# Nanobody design against an ASCH domain-containing protein

The target was an ASCH domain-containing protein from the Patescibacteria group.

Target sequence: MKADISIGFASNLVPLILDGSKTLTYRIGDKYDFLQVGDEVDMRDSSNDKVFSKVKIVEKDYTIFKDLPTDKVGHEVYSSKEEQRATFEKYYGEVKDDDKILILGFTVIEKY

Starting nanobody, numbered sequentially along the chain: EVQLVESGGGLVQAGGSLRLSCVASGITSLSPVMAWYRQPPGNERDWVATILREKTYYADSVKGRFTVSRDNAKNTLYLQMNSLEPEDTATYYCWDHNRQIWGQGTLVTVSS

All structures and binding effects described here were computed rather than measured.

## CDR3 and CDR1 against the target

The nanobody change Arg99→Asn, in CDR3, was predicted to destabilize the complex greatly, and the starting design remained the baseline. Arg99 had rested against the target's Glu83 and formed a salt bridge with it, while its backbone hydrogen-bonded to the target's Lys90. The mutant had no reliable placement, perhaps because the short, polar asparagine could not cover Glu83 as a longer chain did.

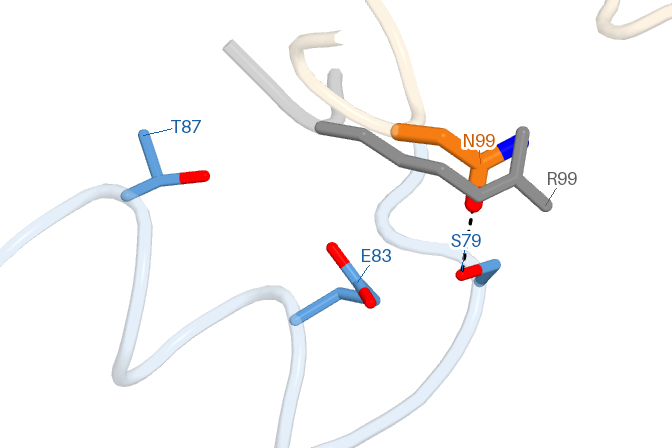
Arg99→Asn near Ser79, Glu83 and Thr87, with the old side chain in gray, the new one in orange and target residues in blue. In every panel, a dashed line is a polar contact in that particular model; some don't hold up in repeat predictions, and the text doesn't count them.

With Val33→Pro in CDR1, computed binding went down sharply. Valine had only grazed the target's Asn12, Leu16 and Glu76, and proline grazed Glu76 alone. The nanobody's His97, however, lost its hydrogen bonds to Asn12 and Glu76. Proline restricts the backbone and lacks an amide hydrogen, so it may have disturbed the structure supporting CDR3.

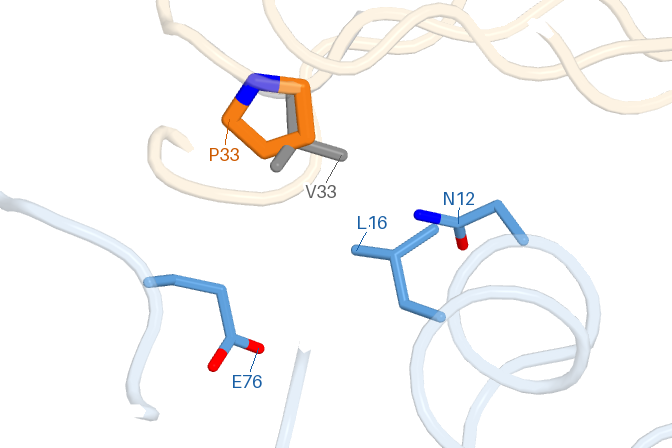
Val33→Pro with the target's Asn12, Leu16 and Glu76.

His97→Ala in CDR3 made a much poorer predicted binder. The histidine had hydrogen-bonded to the target's Asn12 and Glu76 and lain against Leu13 and Glu76, linking a helix to a loop. A methyl group could supply neither the ring's surface nor its polar atoms, which probably explained why no dependable binding mode emerged.

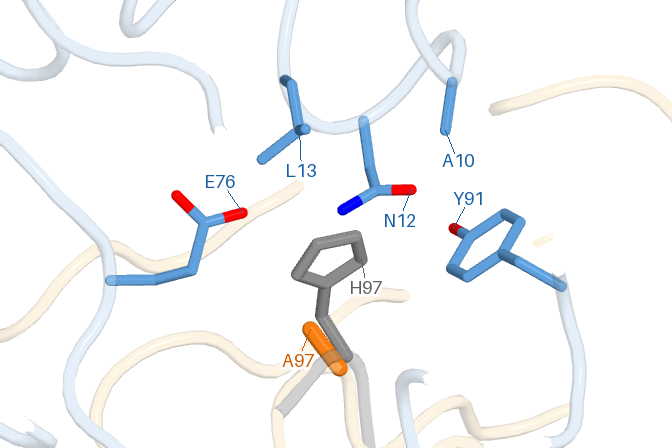
His97→Ala, drawn in the baseline pose, near the target's Asn12, Leu13 and Glu76.

Ala35→Thr in CDR1 was predicted to destabilize the complex severely. Ala35 had sat directly against the target's Asn12, whereas the mutant's position was uncertain. Threonine branches close to the backbone, and there may have been room for little more than a methyl group.

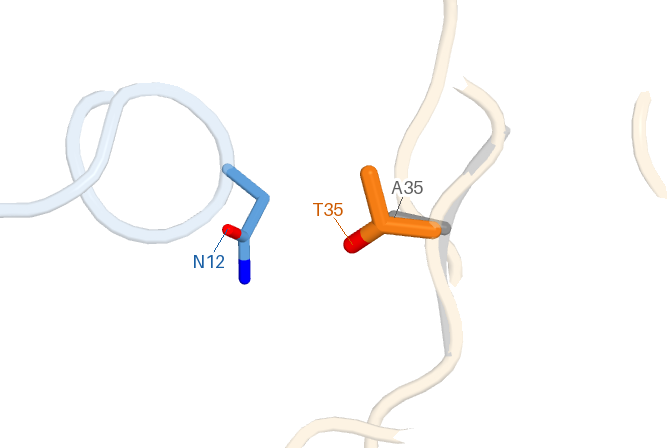
Ala35→Thr, drawn in the baseline pose, beside the target's Asn12.

## Contacts made by CDR2 and CDR3

Computed binding fell steeply with Lys55→Arg in CDR2. Lys55 had formed a salt bridge with the target's Asp19, and the mutant could not be placed with confidence. Because arginine kept the positive charge, the old contact did not readily explain the loss; its broad, flat end may have fitted less well than lysine's compact amine.

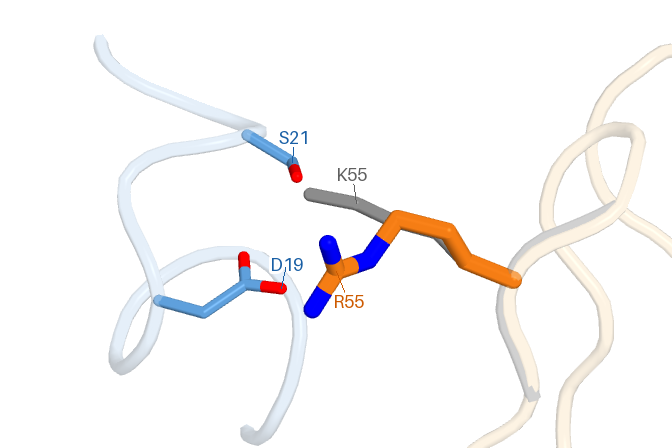
Lys55→Arg, drawn in the baseline pose, near the target's Asp19 and Ser21.

The CDR2 mutant Tyr57→Trp was a far poorer predicted binder. Tyrosine had lain across the target's Pro15, Leu16 and Asp19 and hydrogen-bonded to Asp19. Tryptophan, which gave no settled arrangement, was also aromatic, but it was larger and lacked the hydroxyl that presumably anchored the ring.

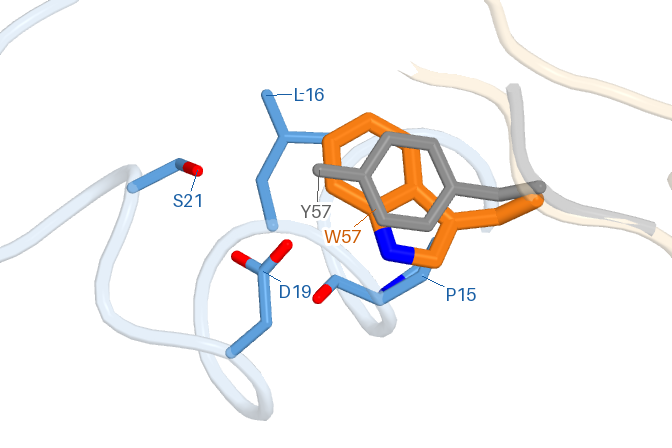
Tyr57→Trp, drawn in the baseline pose, with the target's Pro15, Leu16, Asp19 and Ser21.

His97→Arg was predicted to destabilize the complex by a wide margin. A positive charge might seem suited to the target's Glu76, yet no credible complex replaced the one in which histidine touched Asn12, Leu13 and Glu76. Together with the alanine mutant, this suggested a need for a compact ring with well-placed hydrogen-bonding atoms.

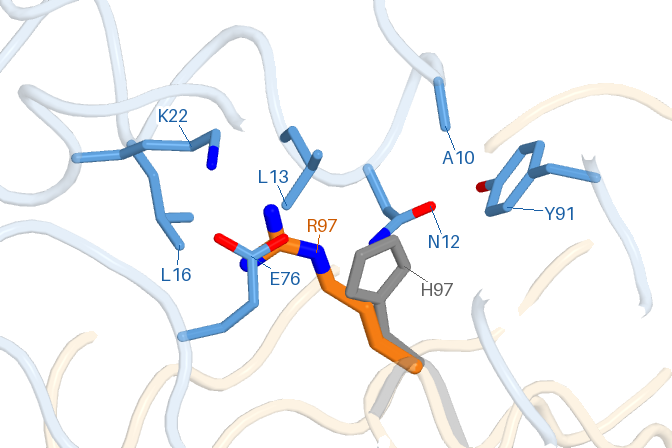
His97→Arg, drawn in the baseline pose, among target residues including Asn12, Leu13, Lys22 and Glu76.

After Asn98→Gly in CDR3, computed binding dropped a long way. Asn98 had hydrogen-bonded to the backbone of the target's Val77 and, through its own backbone, to the target's Thr87. The mutant's placement was unresolved. Glycine removed the side-chain amide and may also have loosened the loop.

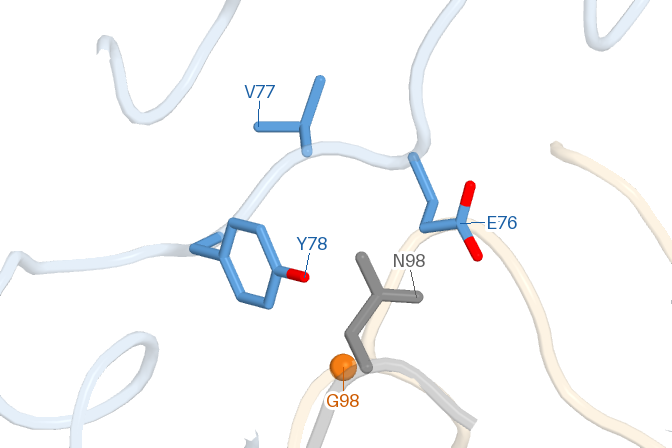
Asn98→Gly, drawn in the baseline pose, near the target's Glu76, Val77 and Tyr78.

Tyr57→Arg also gave a much poorer predicted binder. The nanobody adopted a different pose, with residue 57 no longer on the target's Pro15, Leu16 and Asp19. Instead, arginine hydrogen-bonded to the target's Phe34 backbone, touched Gln36 and formed a salt bridge with Asp39. These plausible new contacts evidently did not make up for the original arrangement.

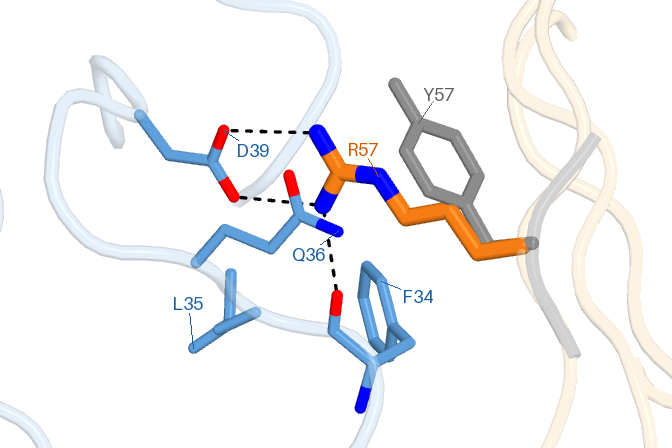
Tyr57→Arg, with the baseline nanobody laid onto the mutant's pose, near the target's Phe34, Gln36 and Asp39.

For Trp95→Tyr in CDR3, computed binding went down heavily. Trp95 had hydrogen-bonded to the target's Asn12, and no trustworthy pose was found without it. Tyrosine can also donate a hydrogen bond, but its hydroxyl occupies a different position from tryptophan's ring nitrogen and may have missed Asn12.

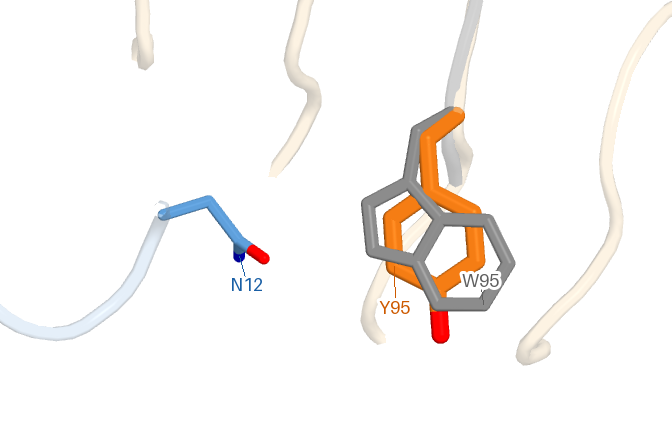
Trp95→Tyr, drawn in the baseline pose, beside the target's Asn12.

## Around the target helix bearing Asn12 and Leu16

Leu52→Arg in CDR2 was predicted to destabilize the complex strongly. Leu52 had made a hydrophobic contact with the target's Leu16, while the mutant had no well-defined position. A long, charged side chain was probably a poor partner for that nonpolar surface.

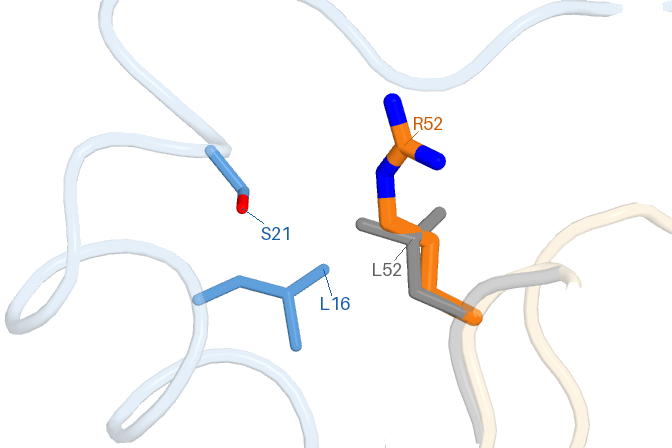
Leu52→Arg, drawn in the baseline pose, near the target's Leu16 and Ser21.

With Glu54→Thr in CDR2, computed binding went up, and this mutant became the baseline. Neither glutamate nor threonine touched the target consistently, so direct contacts did not explain the gain. Removing a negative charge from the loop facing the target's Asp19 may have helped, as might a change in the loop's preferred shape.

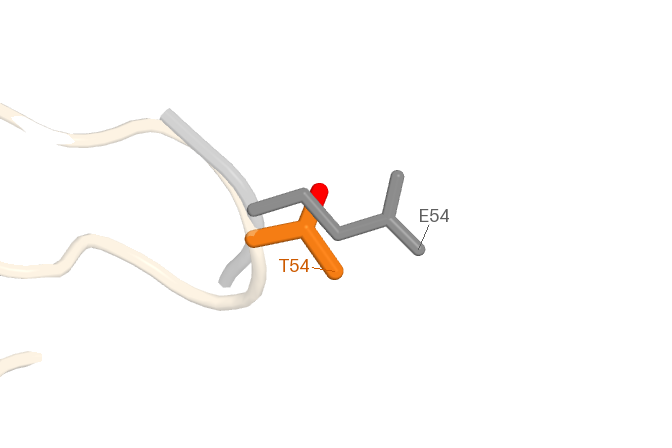
Glu54→Thr, with no target residue close enough to be drawn.

On the Thr54 baseline, Tyr57→Phe produced a far poorer predicted binder. Here Tyr57 had covered the target's Pro15, Leu16 and Asp19 and hydrogen-bonded to Ser21 as well as Asp19. Phenylalanine removed only the hydroxyl, yet the pose became uncertain, which pointed to those hydrogen bonds as an important part of the interface.

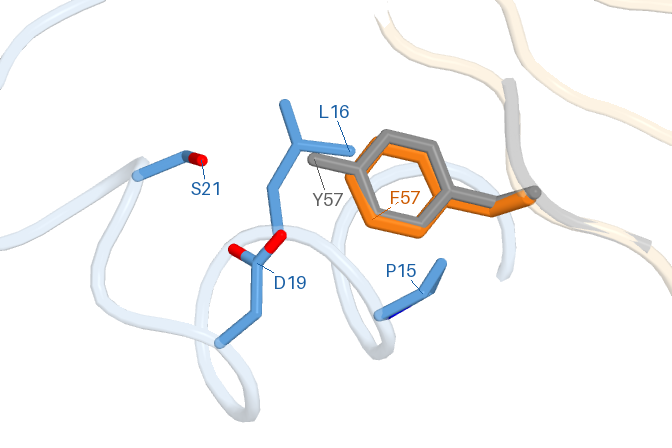
Tyr57→Phe, drawn in the baseline pose, with the target's Pro15, Leu16, Asp19 and Ser21.

Ala35→Leu sent computed binding far down. The snug contact between alanine and the target's Asn12 gave way to an unreliable model. Since both polar threonine and nonpolar leucine fared badly, excess size was the likelier problem at this position.

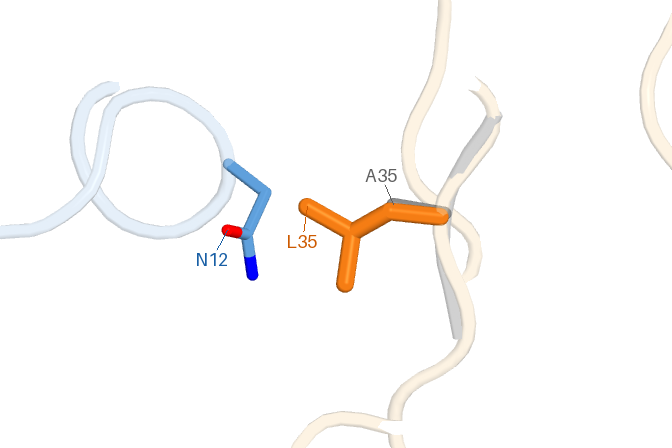
Ala35→Leu, drawn in the baseline pose, beside the target's Asn12.

The Leu52→Lys mutant was a much poorer predicted binder than the baseline. Like arginine, lysine put a charge where leucine had met the target's Leu16, and it too yielded no convincing complex. Its hydrocarbon stem apparently could not stand in for leucine's branched, nonpolar end.

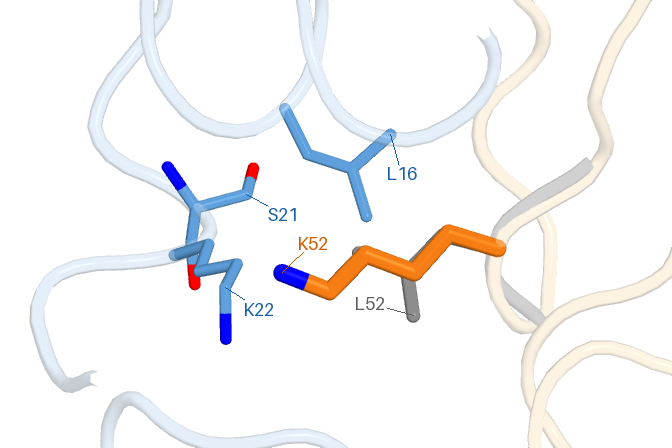
Leu52→Lys, drawn in the baseline pose, near the target's Leu16, Ser21 and Lys22.

Tyr57→Trp, now combined with Thr54, was again predicted to destabilize the complex greatly. No dependable arrangement replaced tyrosine's contacts with the target's Pro15, Leu16, Asp19 and Ser21. The preference for a hydroxyl-bearing ring thus seemed to hold with either residue at nanobody position 54.

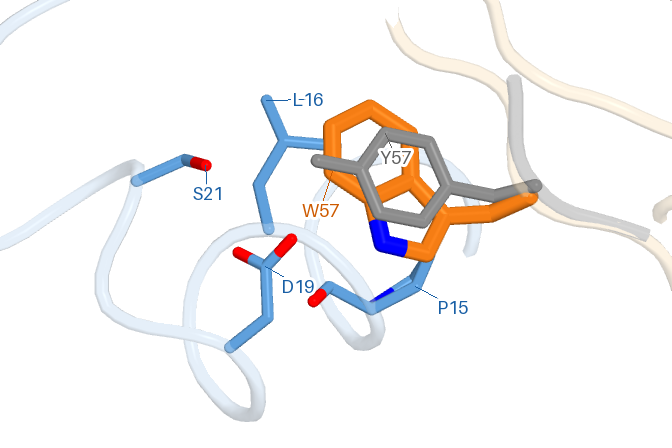
Tyr57→Trp in the Thr54 design, drawn in the baseline pose, with the target's Pro15, Leu16, Asp19 and Ser21.

## CDR3 beside the target's Glu83

Arg99→Met was predicted to stabilize the complex, and it joined Thr54 in the baseline. Methionine still lay against the target's Glu83, although the salt bridge disappeared, as did the backbone hydrogen bonds from nanobody residues 99 and 100 to the target's Lys90. Meanwhile, the nanobody's Asn98 gained a hydrogen bond and close contact with Glu83.

The salt bridge was therefore dispensable in the model. Set against the asparagine mutant, this result suggested that position 99 needed a long chain with nonpolar surface, while its neighbor could supply the polar contact.

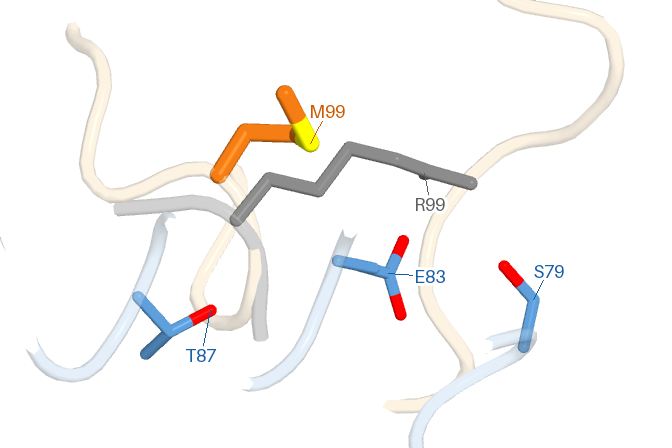
Arg99→Met near the target's Ser79, Glu83 and Thr87.

With Asn98→Arg, computed binding went down sharply, and the baseline was kept. Asn98 had touched the target's Tyr78 and Glu83 and hydrogen-bonded to Glu83, the Val77 backbone and, through its own backbone, Thr87. Arginine left the pose in doubt despite the nearby acid. As glycine had also fared badly, a short amide probably matched this space best among the residues tried.

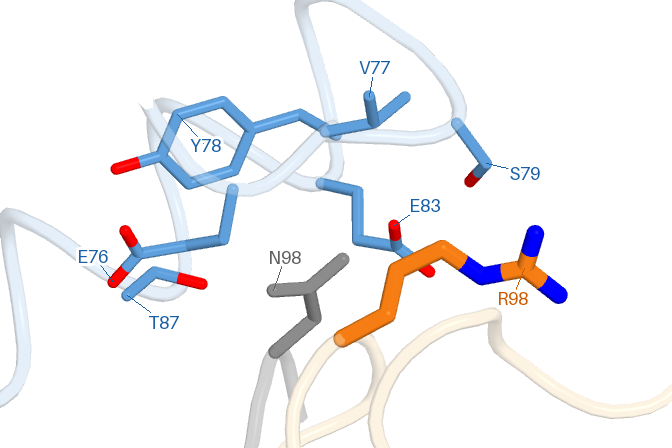
Asn98→Arg, drawn in the baseline pose, among target residues including Val77, Tyr78, Glu83 and Thr87.

## The interface as a whole

The best design carried Glu54→Thr/Arg99→Met. It was a far better predicted binder than the starting nanobody, and its interface was modelled with confidence.

Final sequence: EVQLVESGGGLVQAGGSLRLSCVASGITSLSPVMAWYRQPPGNERDWVATILRTKTYYADSVKGRFTVSRDNAKNTLYLQMNSLEPEDTATYYCWDHNMQIWGQGTLVTVSS

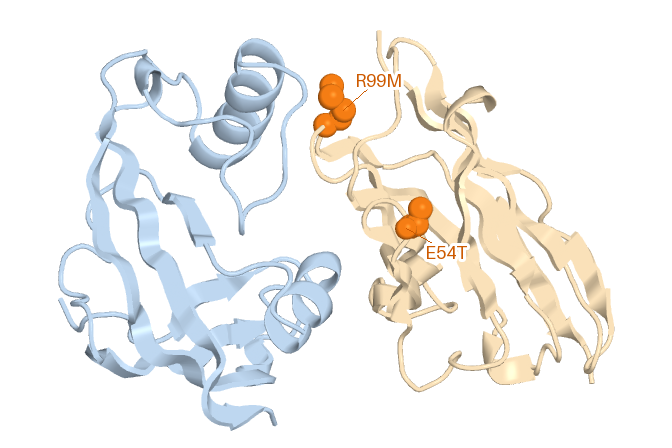
The whole final complex, with the target in pale blue, the nanobody in pale orange and the changed side chains, Thr54 and Met99, as orange spheres.

The predictions favored a close fit around the target's Asn12. On the nanobody, that meant a small Ala35, with Trp95 and His97 providing hydrogen bonds. The nanobody's Tyr37, Trp47 and Thr50 also contacted Asn12, but they were never varied, so their importance was untested.

Farther along that helix, the target's Leu16 favored nonpolar Leu52, Asp19 favored Lys55, and the patch formed by Pro15, Leu16, Asp19 and Ser21 favored both the ring and the hydroxyl of Tyr57. Nanobody position 54 did better as threonine than as glutamate despite making no lasting contact.

Around the target's Val77 and Glu83, the models preferred the short amide of Asn98 and the long, uncharged Met99. The untested nanobody residue Gln100 extended the interface to the target's Lys90 and Tyr91.

The predictions argued against proline at nanobody position 33, extra bulk at 35, positive charge at 52, swapping the aromatics at 57 and 95, and shortened side chains such as Ala97, Gly98 or Asn99. They also disfavored arginine at 55, 57, 97 and 98, even with acidic target residues close by. At this site, the shape of a side chain and the placement of its hydrogen bonds appeared to matter more than opposite charge alone.